Minibinder variants against a nuclear transport factor 2 family protein

The target was a nuclear transport factor 2 family protein from Bacteroidota: MKKILLIMAILGFTTVTNAQTNKKVPMENRIKVIEDRIALKNLVDTFSVLADVKDVSNQVLLFTENAVVESISGGKSGATFTGRKQIGDAFSGFLSLFDVVYHTNGQQTLTLNGDKASGISYCTVTLIGNENDKRMKTTMGVIYHDEYVLENGHWLIAKRQSNFTWTEKTAMQ

The starting binder was: MTPQEKQAEEYYPKLLDRVAEKYGSEDRKEKVAGFARALLEAIKDAPDEEFEEFLDNVPIAGI

Structure prediction before any mutation:
């Protein structure tokens, strides 16, 4: 009798303590978090793939209709582009300056809050074009500070602040 | 023509020169005109002080 009572008390106490202190998040919510992290990485990577092929008409569709894009260089804010029209015109104009656009994307961190998220994404970007019969290469370290929203089952960029932390320009042979 | 439109038209040649200096050369000036127009449209309603700061820090876009 005493050993059986001790075993039941230990099991009951352990079960109650785990149930009271370790509330499990529903499996659907845990799956959604994983899916959202994957989708938000794909969103940032798809932006870079579309930029590298200069597919601006599809690139602007990764943004919300009234999205805001801002660039920062040398610690100072540059132009702010608002809405898909302004964003698209700026992207087309800039990308057309180069023969080669090449992103290498790196680390991402995310904060998820239901149908909203924010994140920081790193990339190195290489731009190649000709100047006075010299082939010039520009390499930049870029950090995106993004705000994302889920609209009709798709994660979109609502705000992007691009920080161009360093730039190097060299001649290519 | 609004005061903002007149102001933007006065700034376009300056903006074109700064974009060409940063991303091209004299032989590329025609090539950078599309980007310079996109920049001008984005700031057309800004006060003169903001435009002068913008000329000092011509941005990168699209990447």
């Amino acid at each position: 009798m005493k050993k059986i009572l001790l075993i039941m008390a230990i099991l009951g106490f352990t079960t109650v303590t785990n149930a009271q202190t370790n509330k499990k998040v529903p499996m659907e919510n845990r799956i959604k978090v994983i899916e959202d992290r994957i989708a938000l990485k794909n969103l940032v990577d798809t932006f870079s793939v579309l930029a590298d092929v200069k597919d601006v008409s599809n690139q602007v569709l990764l943004f919300t209709e009234n999205a805001v894009v801002e660039s920062i260089s040398g610690g100072k804010s540059g132009a702010t582009f608002t809405g898909r029209k302004q964003i698209g015109d700026a992207f087309s104009g800039f990308l057309s300056l180069f023969d080669v656009v090449y992103h290498t994307n790196g680390q991402q961190t995310l904060t998820l809050n239901g149908d909203k998220a924010s994140g920081i994404s790193y990339c190195t970007v290489t731009l190649i074009g000709n100047e006075n019969d010299k082939r010039m290469k520009t390499t930049m370290g870029v950090i995106y500070h993004d705000e994302y929203v889920l609209e009709n089952g798709h994660w979109l960029i609502a705000k992007r602040q691009s920080n161009f932390t360093w730039t190097e320009k060299t001649a290519m042979q | 023509m609004t005061p903002q439109e007149k102001q933007a038209e006065e700034y376009y040649p300056k903006l074109l020169d700064r974009v060409a200096e940063k991303y091209g050369s004299e032989d590329r000036k025609e090539k950078v005109a599309g980007f310079a127009r996109a920049l001008l449209e984005a700031i057309k309603d800004a006060p003169d002080e903001e435009f002068e700061e913008f000329l000092d820090n011509v941005p990168i876009a699209g990447i």

Every structure described here was modelled, and every binding outcome was predicted from those models rather than measured.

1. The first round changed the binder from R to E at position 28. This loop arginine had formed a salt bridge with target E131 and a hydrogen bond to the backbone of target L97. The variant was predicted to bind far worse and could not be placed reliably, so the starting binder remained the working design. Glutamate probably forfeited both interactions and repelled E131.

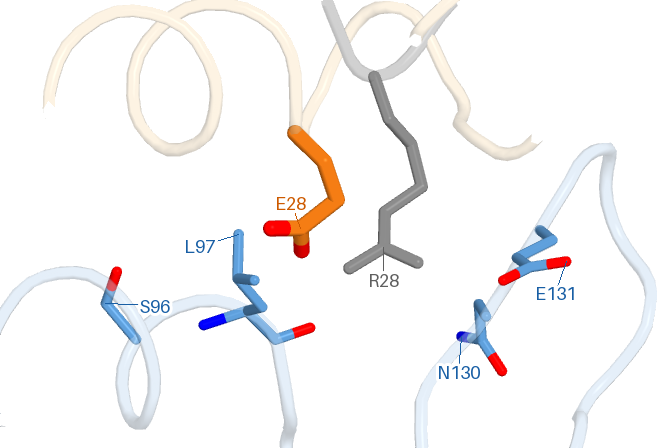
R to E at position 28, overlaid on the earlier pose, with the old side chain in gray, the new one in orange, and target residues including L97 and E131 in blue. Each close-up shows one of several predicted models, with close polar atoms joined by dashes; the text goes by what most predictions agree on, which may be fewer bonds.

2. G to K at position 24 replaced a loop glycine that only grazed target E131. By the score this was far inferior, and it was dropped. No dependable binding mode emerged, despite the prospect of pairing opposite charges. The loop may need a backbone shape that glycine adopts more easily than other residues.

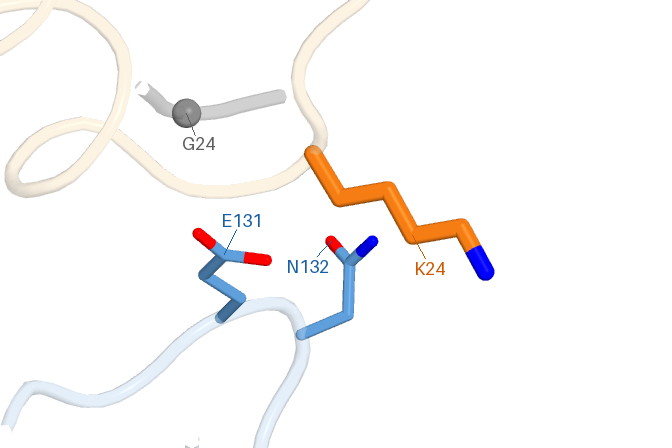
G to K at position 24, overlaid on the earlier pose beside target E131 and N132.

3. This round combined F to A at position 54, in the third helix, with G to F at position 62, in the binder's tail. F54 had rested against target G78 and A79, while G62 lightly touched target F47, Q59, F91 and L95. The pair was predicted to bind worse, with an uncertain placement, and was set aside. Lost packing or crowding around the tail could each have been responsible.

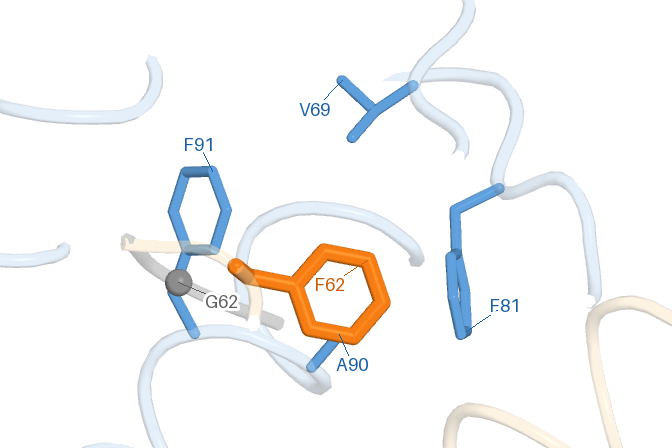
G to F at position 62, with target V69, F81, A90 and F91.

4. A to I at position 42 altered a second-helix residue that lay against target F81. The result was far superior by the score and became the working design. Isoleucine kept F81 and also reached target Q86 and A90, probably filling space that alanine had left open. Elsewhere, binder E26 and D27 gained hydrogen bonds to target N132, and D27 met target N130.

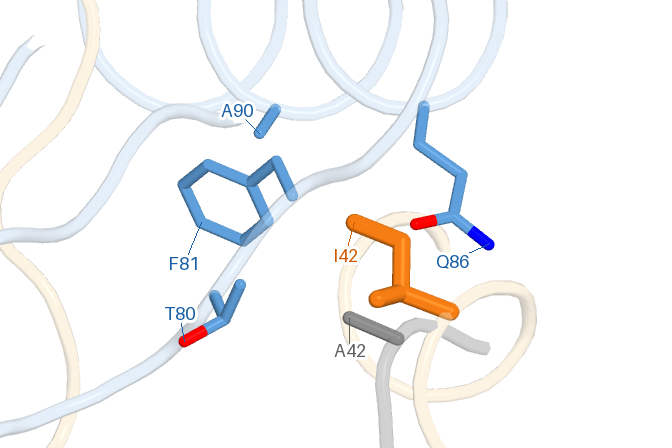
A to I at position 42, with target F81, Q86 and A90.

5. E to S at position 26 changed a loop residue whose backbone had hydrogen-bonded to target N132. Predicted binding was far worse, and glutamate stayed. The model found no trustworthy arrangement for the complex. Serine could have made the same backbone bond, so that contact did not explain the loss.

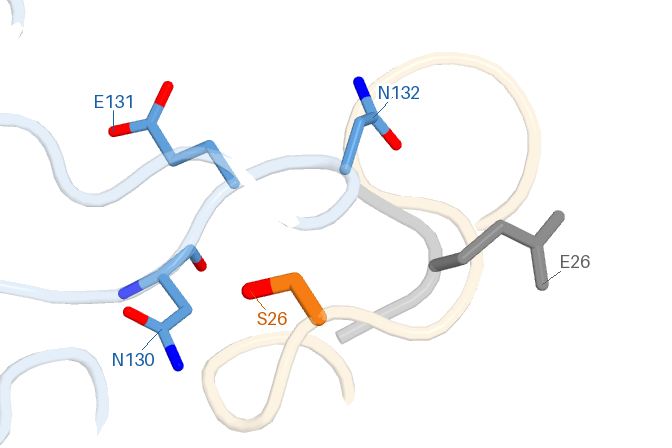
E to S at position 26, overlaid on the earlier pose near target N130, E131 and N132.

6. The second helix received V to A at position 32 and F to Y at position 35. V32 had brushed target L97, and F35 had lain across target G93, F94 and L97. The variant was predicted to bind better, and both changes entered the working design. A32 still brushed L97, while Y35 covered target A90, G93 and F94. The binder shifted, bringing its V19, A38 and I42 against target L97, A90 and A79 respectively, and giving up the E26 and D27 contacts from round 4. The new seating may have improved nonpolar packing, but neither change could be credited alone.

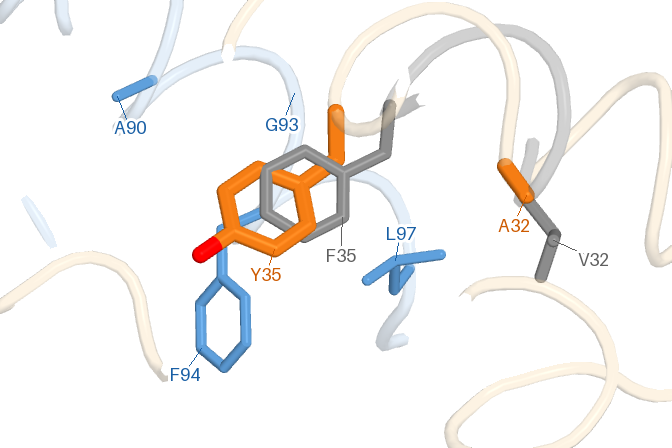
V to A at position 32 and F to Y at position 35, with target A90, G93, F94 and L97.

7. I to V at position 63 shortened the binder's terminal side chain. I63 had nestled against target F91, F94 and L95, with a backbone hydrogen bond to target Y144. The two designs were about level by the score, and isoleucine was retained. Valine preserved all of these contacts, suggesting that either branched hydrophobic residue suited the site.

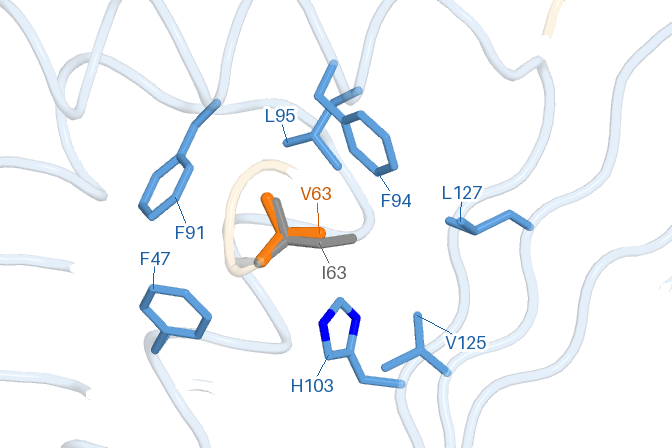
I to V at position 63, among target residues including F91, F94 and L95.

8. G to L at position 34 added a side chain where the second helix had only skimmed target D89 and G93. This variant was predicted to bind far worse and was discarded. Its position on the target was unresolved. A branched, nonpolar group may have fitted poorly so close to the target's helix.

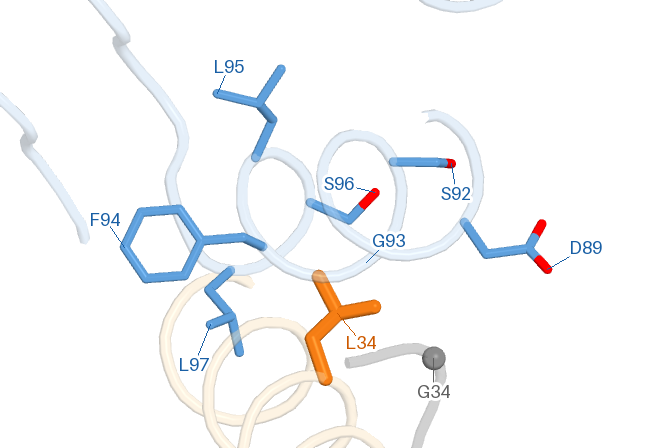
G to L at position 34, overlaid on the earlier pose by target D89, S92 and G93.

9. K to F at position 31 replaced a second-helix lysine that leaned on target L97. It proved far inferior by the score, so lysine stayed. No convincing complex was modelled. Although the neighbouring leucine was hydrophobic, a rigid ring may not have fitted where a flexible chain had.

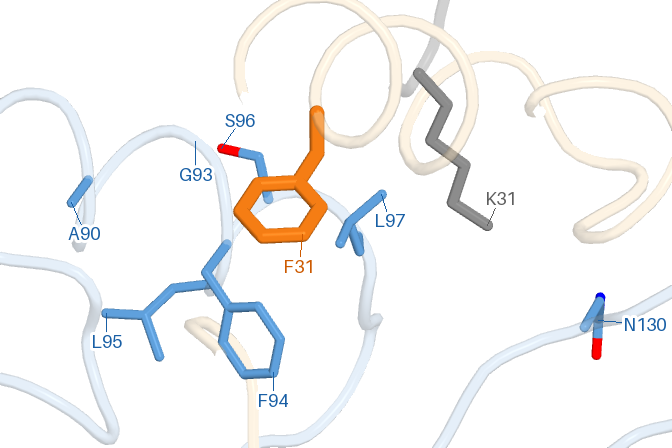
K to F at position 31, overlaid on the earlier pose near target G93, S96 and L97.

10. G to R at position 24 came together with Y to I at position 35. The glycine had made glancing contact with target N130, E131 and N132, and the tyrosine had covered target A90, G93 and F94. Binding was predicted to be far worse, with no reliable placement, and neither change was kept. Round 2 suggested that losing the glycine could have sufficed, leaving the cost of isoleucine unknown.

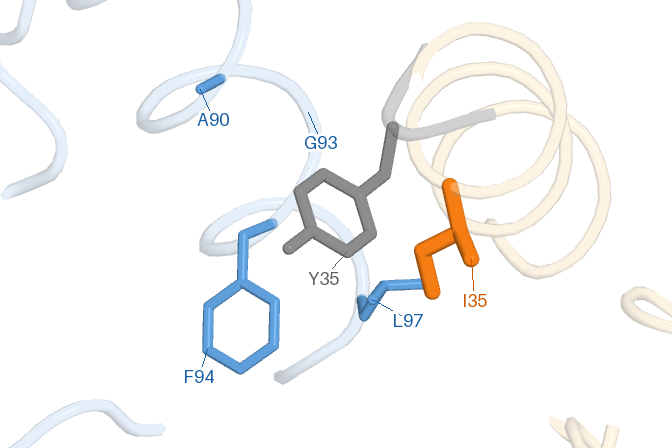
Y to I at position 35, overlaid on the earlier pose with target A90, G93, F94 and L97.

11. P to M at position 59 exchanged a tail proline that sat against target G78 and A79. The variant was far inferior by the score and went no further. The model could not settle how it would dock. Proline's ring probably helped hold the tail in a shape that matched the target's strand.

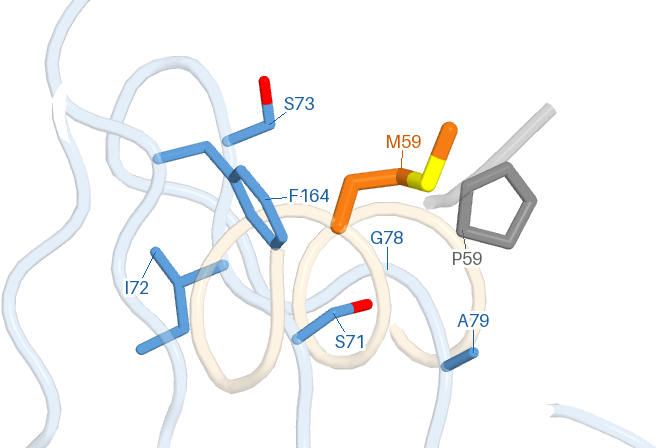
P to M at position 59, overlaid on the earlier pose beside target S71, G78 and A79.

12. A to T at position 38 modified a second-helix residue in contact with target D89 and A90. The variant was predicted to bind worse, and alanine remained. Threonine touched the same residues, but binder I42 lost its contact with target A79. The larger, branched side chain may have nudged the helix out of its close fit.

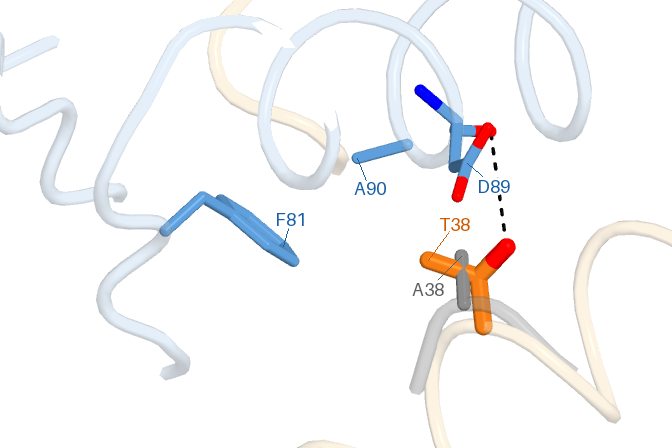
A to T at position 38, with target F81, D89 and A90.

13. G to K at position 34 replaced the helical glycine that skimmed target D89 and G93. Predicted binding was essentially unchanged, and the working design kept glycine. Lysine hydrogen-bonded to target S92 and lay along S92 and G93, while binder L39 gained contact with target F81. Set beside round 8, this suggested room for a flexible side chain with a polar tip, though the added contacts brought no clear benefit.

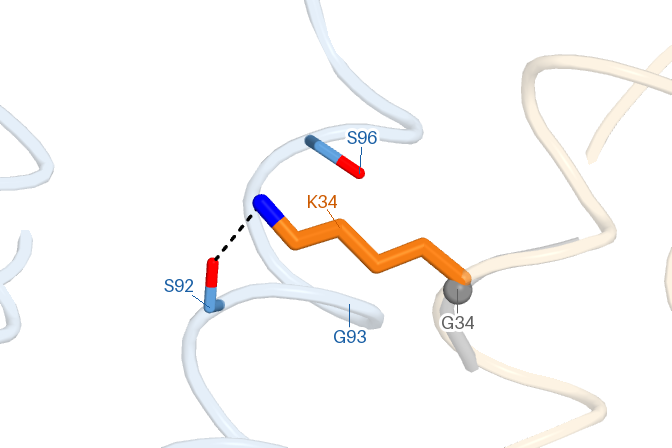
G to K at position 34, with target S92, G93 and S96.

14. Y to R at position 35 exchanged the ring that lay over target A90, G93 and F94. By the score the variant was far inferior, and tyrosine was kept. No well-defined binding mode was found. This largely nonpolar patch had accepted both phenylalanine and tyrosine, and probably offered little compensation for burying a charge.

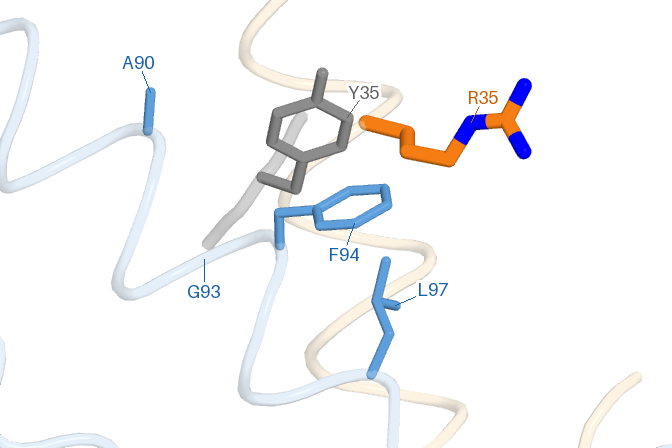
Y to R at position 35, overlaid on the earlier pose with target A90, G93, F94 and L97.

15. V to I at position 58 enlarged a tail residue that had no consistent contact with the target. The variant was predicted to bind better and became the working design. Isoleucine made no lasting contact either, so the interface did not explain the gain. It may have steadied the tail within the binder.

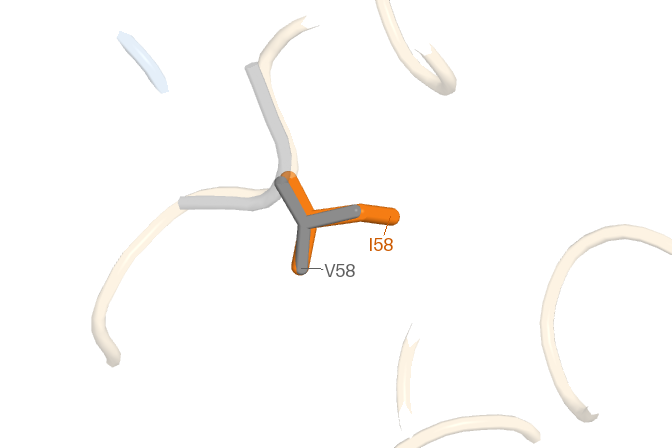
V to I at position 58, with no target residue near enough to be drawn.

16. S to L at position 25 changed a loop residue that, in the working design, only grazed target N132. The result was superior by the score and was carried forward. Leucine lightly touched target L97 and N130. Some extra nonpolar cover near L97 may have helped, although such faint contacts were a weak explanation.

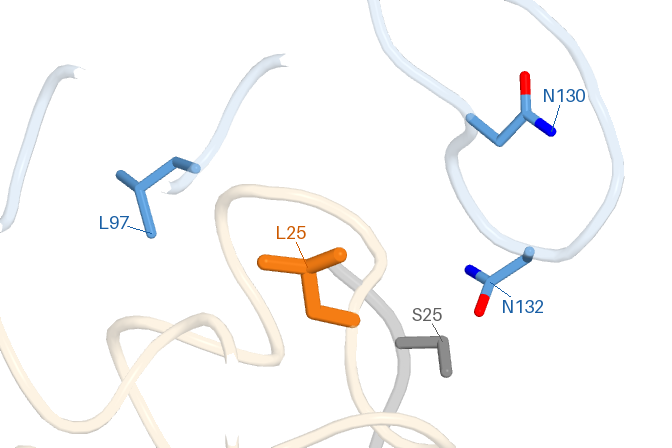
S to L at position 25, with target L97, N130 and N132.

The best design came from round 16. It carried S to L at position 25, V to A at position 32, F to Y at position 35, A to I at position 42 and V to I at position 58. It was predicted to bind far better than the starting binder, with a confidently modelled interface.

Its sequence was: MTPQEKQAEEYYPKLLDRVAEKYGLEDRKEKAAGYARALLEIIKDAPDEEFEEFLDNIPIAGI

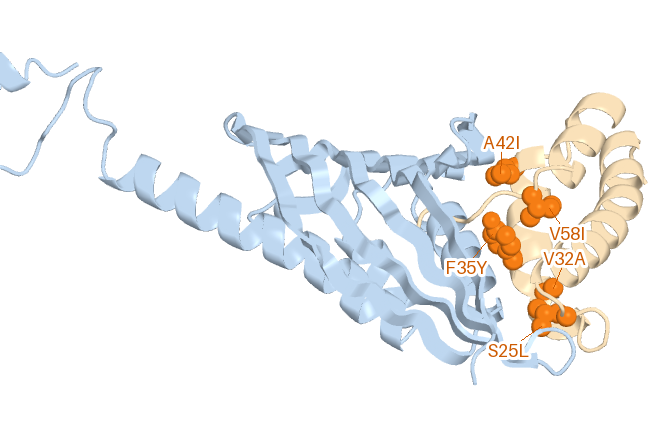
The whole final complex, with the target in pale blue, the binder in pale orange, and side chains that differ from the start as orange spheres.

The predictions favored nonpolar cover for the target's helix from A90 to L97 and for nearby F81. On the binder's second helix, that meant an aromatic ring at 35, a small alanine at 38 and the larger isoleucine at 42. The binder's tail did best with proline at 59 and isoleucine at 58, and accepted isoleucine or valine at 63 against target F91, F94 and L95. Leucine was preferred to serine at loop position 25. Binder V19, Y23, I60 and A61 supplied further packing but were never varied, and the tail's backbone hydrogen-bonded to target S71, H103, Y144 and S162.

In the binder, the predictions disfavored replacing G24 with a long basic residue, reversing the charge at 28, or putting serine at 26. They also went against phenylalanine at 31, leucine at 34, arginine at 35, threonine at 38, methionine at 59, and the pairing of alanine at 54 with phenylalanine at 62. Sparse contact with the target did not mean that a position was free to change.